Client: Two sequences to start, both numbered sequentially along the chain rather than by an antibody scheme. The target is a TF-B3 domain-containing protein from Salix (willow).
Target: MEVFNKELKPTDIHHRFSVPSRSLQYIDFAGEFSVDLRVQDSSGELRLIRCRKRHGDYAKPELSKGWRKYVADYELRVGDRVVLLAEEDRRLGSQYRIEAMRTINLFGHEVWGGLPRAN
The binder is a nanobody.
Starting binder: QVQLVESGGGLVQAGGSLRLSCAASGSISRAIAMGWYRQAPGKQRELVAAITSNGKTFYADSVKGRFTISRDNAKNTVYLQMNSLKPGDTAVYYCNLLPSSGEFNIVYWGQGTQVTVSS

Co-folded model of the target and the binder:
């Protein structure tokens, strides 16, 4: 199930990732303002990425702790696309999957290809 | 360094079929896409099919509907199923990585696999 699918803006790269508000329906904060999401990336690494609710009427949630390391590990750029997916059935715990994509030019068309981990 | 070994070529009559394999022996985890290329005598090497790391496929117009690229992640192998072969498909076929947008890294070309289609 898709939690969000977003093209990265400069602030998402250089600061904190702004999470679409509709994504909150897929995230259980258990009464808190912050939760560490268990997220598997495309390389199979399990990560903890903190999702925080902000106060106020315009309170968009954000990804904070763990987000910048993900950006660095995949060398994400403005214009890349990130998809967060919720796992339905893993009995050992709540899991999310995160995927990053970048355009490539194939046969004169720009298409989204999955980004591998950079090393 | 990634090594790519092509196989499955041969001599076939027009209208026949062949299945090419591309086995990778190094880390291809840095490739956003893999492609099959071909080079006929006196011509430049051309991309004929590509598959992204997330499984999307793309084809040159000249092979659309006749060729199918596929990927077996467990075997680290890319295939090209070639049906309804024509004499104009005669070429040495190579597999290789496709660079991401704005990135160009050299992976040495293998020996390729010869496909010869007789009328």
């Amino acid at each position: 199930m898709e939690v969000f699918n977003k093209e990265l803006k400069p602030t998402d790269i250089h600061h904190r990732f702004s999470v679409p508000s509709r994504s909150l329906q897929y995230i259980d904060f258990a009464g808190e303002f912050s939760v560490d999401l268990r997220v598997q990336d495309s390389s199979g690494e399990l990560r903890l990425i903190r999702c925080r609710k902000r106060h106020g009427d315009y309170a968009k949630p954000e990804l904070s702790k763990g987000w910048r390391k993900y950006v660095a590990d995949y060398e994400l750029r403005v214009g890349d696309r990130v998809v967060l997916l919720a796992e339905e059935d893993r009995r050992l715990g709540s899991q999310y999957r995160i995927e990053a994509m970048r355009t490539i030019n194939l046969f004169g068309h720009e298409v989204w290809g999955g980004l591998p981990r950079a090393n | 360094q990634v090594q790519l070994v092509e196989s499955g070529g041969g001599l076939v009559q027009a209208g026949g079929s062949l299945r090419l394999s591309c086995a990778a022996s190094g880390s291809i985890s840095r490739a956003i896409a893999m492609g099959w290329y071909r080079q006929a005598p006196g011509k430049q090497r051309e991309l004929v099919a590509a598959i992204t790391s997330n499984g999307k496929t793309f084809y040159a117009d000249s092979v659309k509907g006749r060729f199918t690229i596929s990927r077996d992640n467990a075997k680290n192998t890319v295939y090209l199923q070639m049906n309804s072969l024509k004499p104009g498909d005669t070429a040495v076929y190579y597999c290789n990585l496709l660079p991401s947008s704005g990135e160009f890294n050299i992976v040495y070309w293998g020996q390729g696999t010869q496909v010869t289609v007789s009328s």
Where is the site?

Consultant: On the target, strand residues Arg102, Ile104, Leu106, His109, Val111, Trp112, Gly113 and Gly114 form the middle. Around them lie loop residues Glu75, Leu76, Arg77, Phe107 and Leu115 through Asn119, plus helix residues Ile13, His14 and Val71. So greasy strands sit beside charged groups. All structures and outcomes here are computed; nothing has been measured. The starting binder has no confidently modelled placement, so its contacts can't be read.

Client: First step: Ile32Leu + Phe58Leu + Leu98Pro, one mutation in each CDR loop. Does this hurt the binder's predicted binding?

Consultant: No, predicted binding is essentially unchanged, and the working design stays as it was. The placement is still uncertain, so no contact explains the result.

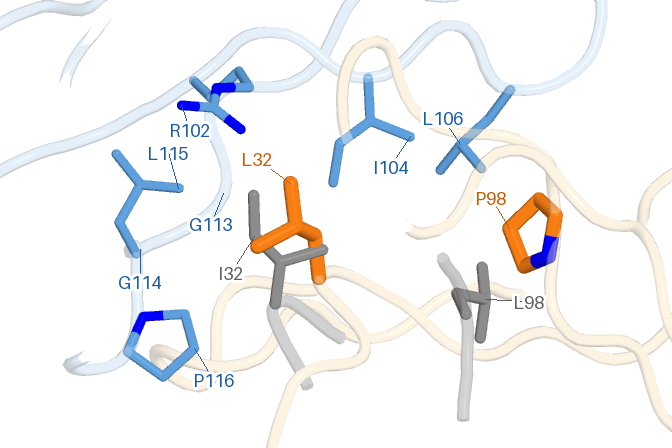
Ile32Leu and Leu98Pro, old side chains gray and new ones orange, near target residues Arg102, Ile104, Leu106 and Leu115 in blue. Only one of the repeated predictions is pictured each time, with dashes for its possible hydrogen bonds; the discussion ignores those that don't recur across predictions.

Client: Next, in CDR2, Ala50Met + Asn54Ser. Is this variant predicted to improve on the working design?

Consultant: No, it is predicted to be a step backward, so neither mutation is kept. Met is larger than Ala, and Ser is shorter than Asn, but without a trustworthy placement the cause stays open.

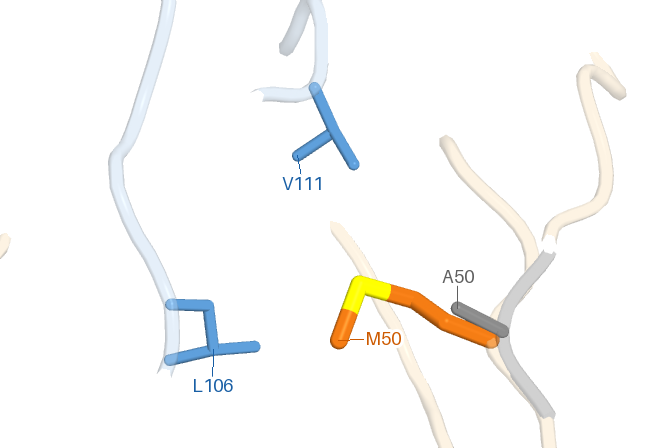
Ala50Met beside target residues Leu106 and Val111, with the old binder laid onto the new pose.

Client: Now a single CDR3 mutation, Phe104Tyr, again with no readable contact beforehand. If we make it, do we lose predicted affinity?

Consultant: No, we are predicted to gain it, and Tyr104 joins the working design. The model now settles on a placement, with Tyr104 lying against the target's Arg77. The only chemical difference is a hydroxyl, which may suit a charged neighbor better than a bare ring does.

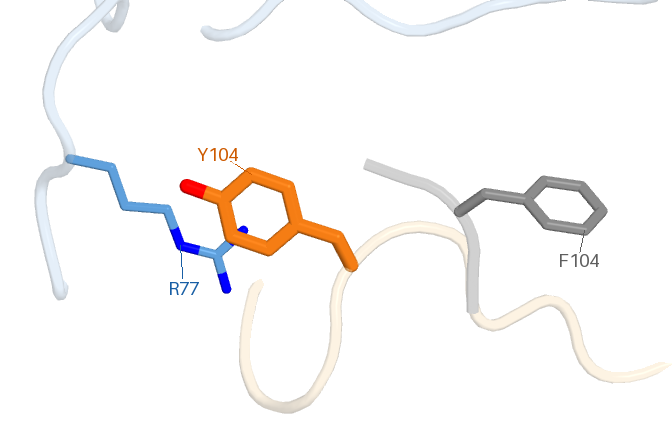
Phe104Tyr beside target residue Arg77, with the old binder laid onto the new pose.

Client: Next step: Ser53Ala + Ser100Phe + Tyr104Phe. Ser53's side chain hydrogen-bonds to the backbone of target Gly114, and Ser53 also touches Pro116. Ser100 bonds through its own backbone to Arg102 and rests on Pro116. Tyr104 covers Arg77. Does the trio weaken or strengthen predicted binding?

Consultant: It weakens it, by a large predicted margin, and the working design is unchanged. The confident placement disappears. Two polar side chains and a hydroxyl go at once, which may be part of the cost, but the blame can't be divided.

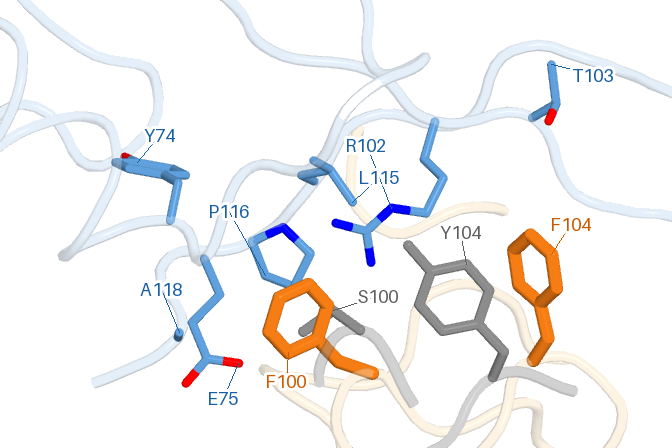
Ser100Phe and Tyr104Phe near target residues Glu75, Arg102, Leu115 and Pro116.

Client: Gly102Arg, alone, in CDR3. Gly102 has no side chain, but its backbone hydrogen-bonds to target Arg77. Does the mutation hurt predicted binding?

Consultant: Yes, it is predicted to hurt, so Gly102 stays. The backbone bond is gone, and Arg102 only grazes Glu75 and Arg77. Placing a positive charge near the target's own Arg77 is a plausible problem.

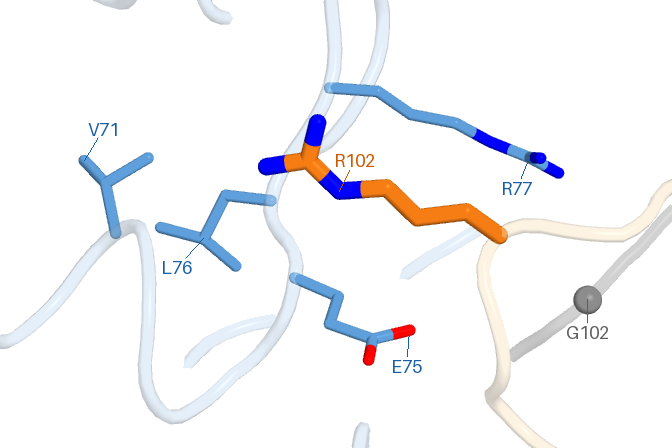
Gly102Arg near target residues Val71, Glu75, Leu76 and Arg77.

Client: Asn105Asp, further along CDR3. Asn105 has no lasting contact with the target. Is the variant predicted to be better than the working design?

Consultant: No, the two are predicted to be roughly equal, and Asn105 remains. Asp105 adds a negative charge but finds no steady partner either, which fits the flat result.

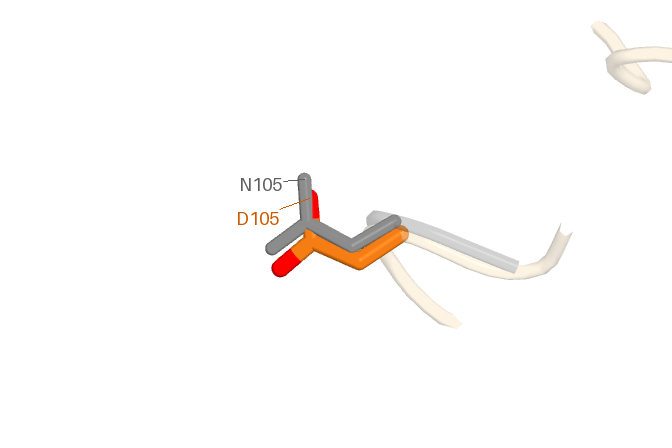
Asn105Asp, with no target residue close enough to be drawn.

Client: A broader step: Arg30Tyr + Ile32Leu + Ser101Asp + Gly102Ile. Ile32 is buried against target Arg102, Ile104, Gly113 and Leu115. Arg30 lightly meets Pro116, Arg117 and Ala118, Ser101 lightly meets Glu75, Arg77 and Ala118, and Gly102 keeps its backbone bond to Arg77. Do we lose predicted affinity?

Consultant: Yes, predicted affinity falls a long way, and none of the four is carried forward. The model no longer places the binder confidently. With four changes together and no contacts to read afterward, the culprit can't be identified.

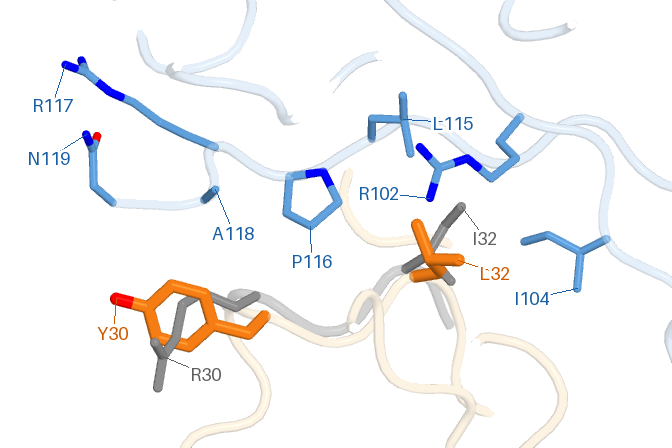
Ile32Leu and Arg30Tyr near target residues Arg102, Ile104, Leu115, Pro116 and Arg117.

Client: Phe58Met in CDR2, where Phe58 covers target Leu106 and Val111. Does this weaken or strengthen predicted binding?

Consultant: It weakens it, the model predicts, so Phe58 stays. Met58 still covers Leu106 but leaves Val111, and the binder's Trp109 loses its contact with Phe107. Less greasy surface covered is the likely reason.

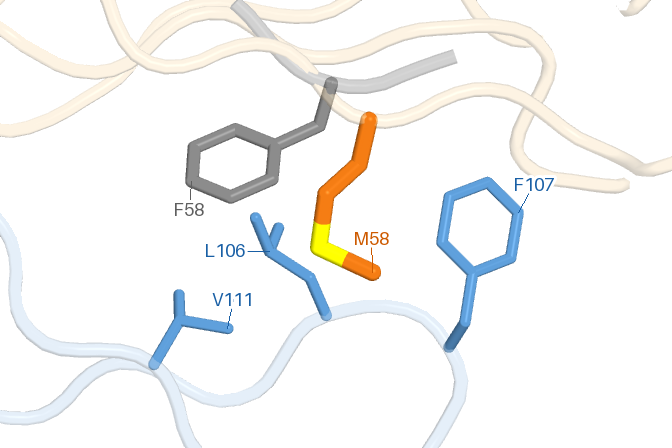
Phe58Met near target residues Leu106, Phe107 and Val111.

Client: Ile32Leu + Pro99Lys + Gly102Arg + Asn105Asp. Ile32 sits against Arg102, Ile104, Gly113 and Leu115; Gly102's backbone bonds to Arg77; Pro99 and Asn105 have no steady contact. Does the set hurt predicted binding?

Consultant: No, it is predicted to help, and all four enter the working design. Leu32 keeps every contact Ile32 had, and Lys99 touches nothing steadily. Arg102 now lies on Glu75 and its side chain bonds to the backbone of Leu76, while Asp105 forms a salt bridge with Arg77. Ser101's backbone gains bonds to Arg77 and Arg102, although Tyr104 leaves Arg77. Pairing opposite charges on both sides is a reasonable explanation, but the mutations' shares are unknown.

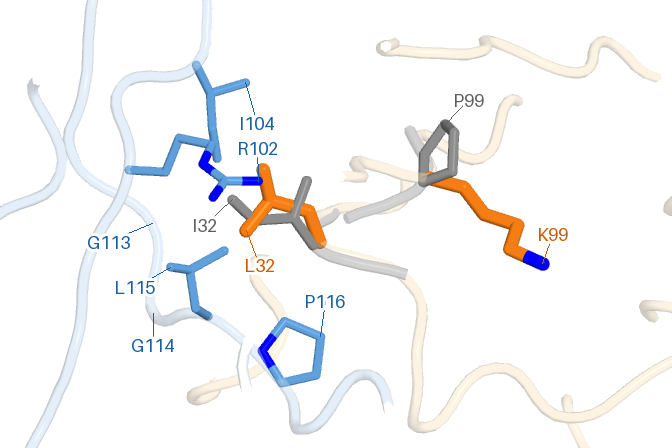
Ile32Leu and Pro99Lys near target residues Arg102, Ile104, Gly113, Leu115 and Pro116.

Client: Ala33Leu + Ser100Pro. Ala33 just reaches target Ile104, and Ser100 hydrogen-bonds to Arg102. Is this pair predicted to improve on the working design?

Consultant: Yes, an improvement is predicted, and both are kept. Leu33 covers Ile104 and Leu106, and Pro100 rests on Leu115 and Pro116. Asp105 now bridges Arg102 as well as Arg77. A few contacts are lost, including Asn54 on Gly114. More greasy contact probably outweighs the lost bond, though the two mutations were not separated.

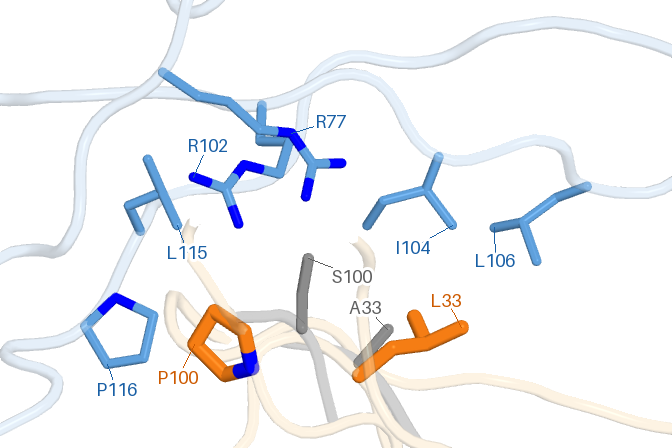
Ser100Pro and Ala33Leu near target residues Arg102, Ile104, Leu106, Leu115 and Pro116.

Client: Thr52Trp in CDR2. Thr52 only brushes Ile104 and Gly113. If we make it, do we lose predicted affinity?

Consultant: Yes, a large loss is predicted, and Thr52 stays. Trp52 does cover Ile104, Val111 and Gly113, yet Leu32 leaves Arg102, and both Leu33 and Ala50 leave Leu106. The big ring probably crowds out its neighbors.

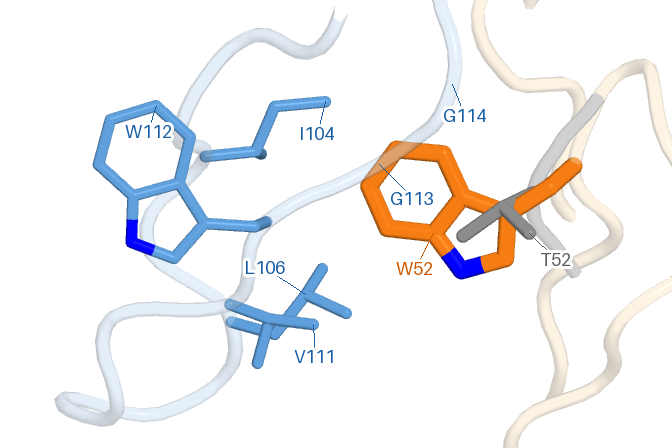
Thr52Trp near target residues Ile104, Leu106, Val111 and Gly113.

Client: Glu103Asp + Asp105Ala. Glu103 lightly meets Arg77; Asp105 holds salt bridges to Arg77 and Arg102. Does the pair weaken or strengthen predicted binding?

Consultant: It weakens it severely, by prediction, and the working design stands. The confident placement is lost. Ala105 cannot pair with either arginine, a likely contributor, while Asp103 keeps its charge on a shorter chain. The pair was only tried together.

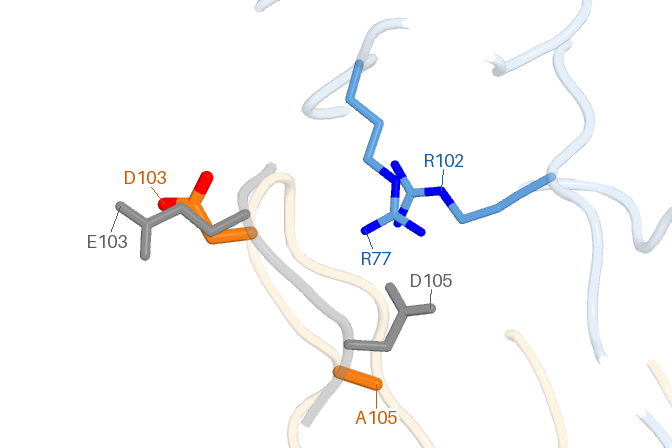
Asp105Ala and Glu103Asp near target residues Arg77 and Arg102.

Client: Leu98Tyr in CDR3, where Leu98 only skims Ile104. Does it hurt predicted binding?

Consultant: Yes, it is predicted to hurt, so Leu98 remains. Tyr98 makes fuller contact with Ile104, but Ala50 leaves Leu106, Ser53 leaves Pro116 and Ala60 leaves Phe107. The larger side chain may disturb the surrounding fit.

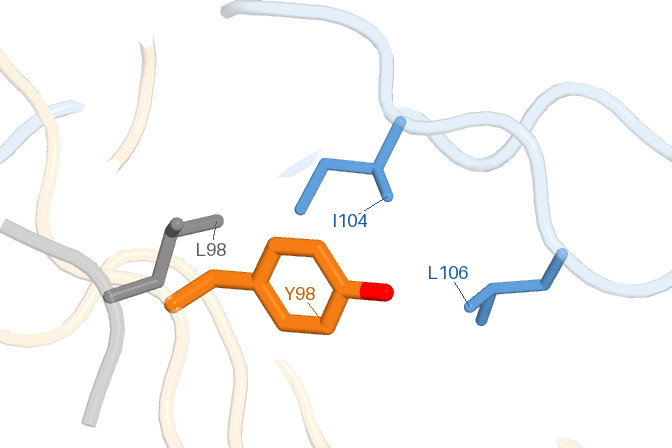
Leu98Tyr near target residues Ile104 and Leu106.

Client: Arg30Asp + Leu32Glu in CDR1. Arg30's side chain bonds to the backbone of Ala118, and Leu32 is buried against Arg102, Ile104, Leu115 and Pro116. Is this variant predicted to be an improvement?

Consultant: No, a long step backward is predicted, and neither is adopted. No confident placement survives. A charged Glu is probably a poor fit for Leu32's largely greasy surroundings, but Arg30Asp changed alongside it.

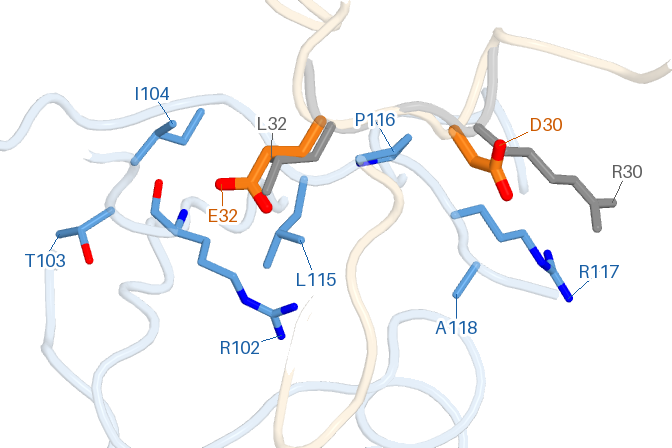
Leu32Glu and Arg30Asp near target residues Arg102, Ile104, Leu115, Pro116 and Ala118, with the variant laid onto the earlier design's pose.

Client: Asn54Val + Leu98Trp + Asp105Glu. Asn54 brushes Gly114, Leu98 skims Ile104, and Asp105 bridges Arg77 and Arg102. Do we lose predicted affinity?

Consultant: Yes, much of it, according to the model, and all three are dropped. Glu105 keeps both salt bridges and Trp98 covers Ile104 and Leu106, but Val54 has no steady contact. Ala50 and Phe58 leave Leu106, and Ser53 leaves Pro116. Crowding by Trp98 is a possible cause, not an isolated one.

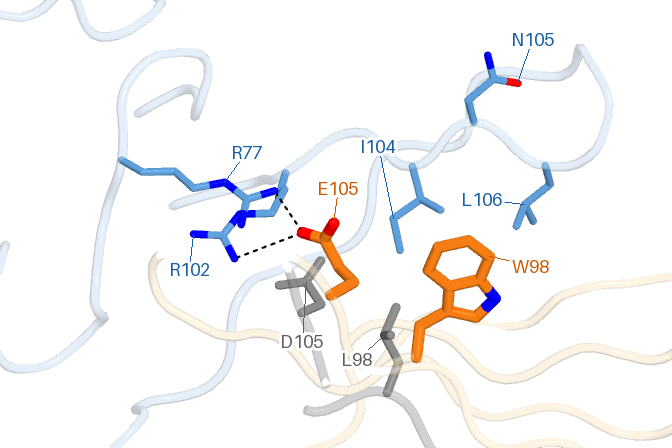
Asp105Glu and Leu98Trp near target residues Arg77, Arg102, Ile104 and Leu106.

Client: Ala31Met + Lys56Ile + Phe58Met. Ala31 grazes Pro116, Lys56 has no steady contact, and Phe58 covers Leu106 and Val111. Does this weaken or strengthen predicted binding?

Consultant: It strengthens it, the model predicts, and all three are kept. Ile56 covers Val111, Met58 covers Leu106 and Phe107, and Met31 still only grazes Pro116. Asn54 gains contact with Gly113 and a side-chain bond to Gly114's backbone, while Ser53 leaves Pro116. Ile56 may make up for the Val111 contact that Met58 gives up, though the trio was not split.

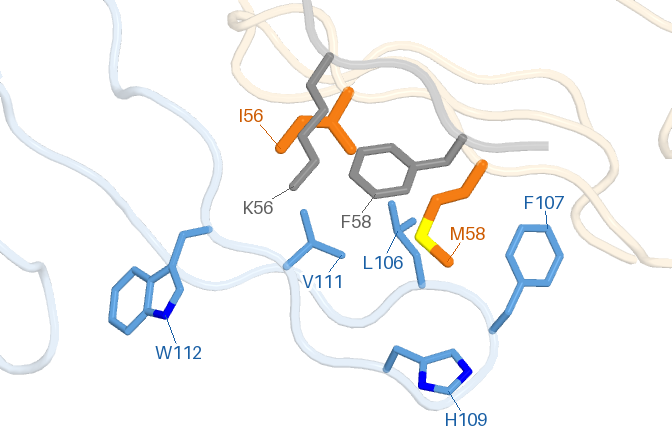
Phe58Met and Lys56Ile near target residues Leu106, Phe107, Val111 and Trp112.

Client: So which design finishes best?

Consultant: This last one, predicted to be far better than the start and confidently placed. It carries Ala31Met, Ile32Leu, Ala33Leu, Lys56Ile, Phe58Met, Pro99Lys, Ser100Pro, Gly102Arg, Phe104Tyr and Asn105Asp.
Final binder: QVQLVESGGGLVQAGGSLRLSCAASGSISRMLLMGWYRQAPGKQRELVAAITSNGITMYADSVKGRFTISRDNAKNTVYLQMNSLKPGDTAVYYCNLLKPSREYDIVYWGQGTQVTVSS

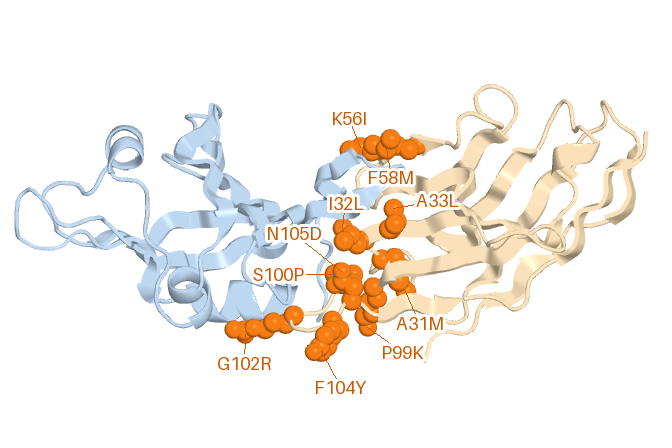
The whole final complex, target pale blue and binder pale orange, with side chains that differ from the start as orange spheres.

Client: What does this target want from a binder?

Consultant: The predictions favor greasy, well-fitted side chains over the strands. Leu32 and Leu33 cover Ile104 and its surroundings, Ile56 meets Val111, and Met58 meets Leu106 and Phe107. Met58 looks worse alone, so it seems to depend on its company. Pro100 suits Leu115 and Pro116.

At the charged edge, they favor an acid at 105 facing Arg77 and Arg102, and Arg102 of the binder facing Glu75. Each disappointed or did nothing when tried alone, so they are best considered together. Tyr104 is favored over Phe, the one gain seen from a single mutation, even though its contact with Arg77 does not last.

Near Gly114, polar Ser53 and Asn54 supply side-chain hydrogen bonds to the target's backbone, and Arg30 does the same at Arg117 and Ala118. Replacements at these three positions fared badly, but always in combinations.

What to avoid: Trp at 52 and Tyr at 98, each predicted to be harmful alone despite touching more of the target at its own position. Be wary, too, of an acid at 32 or the loss of the acid at 105, though those warnings come from paired mutations. A new contact is worth little, on these predictions, if its neighbors lose theirs.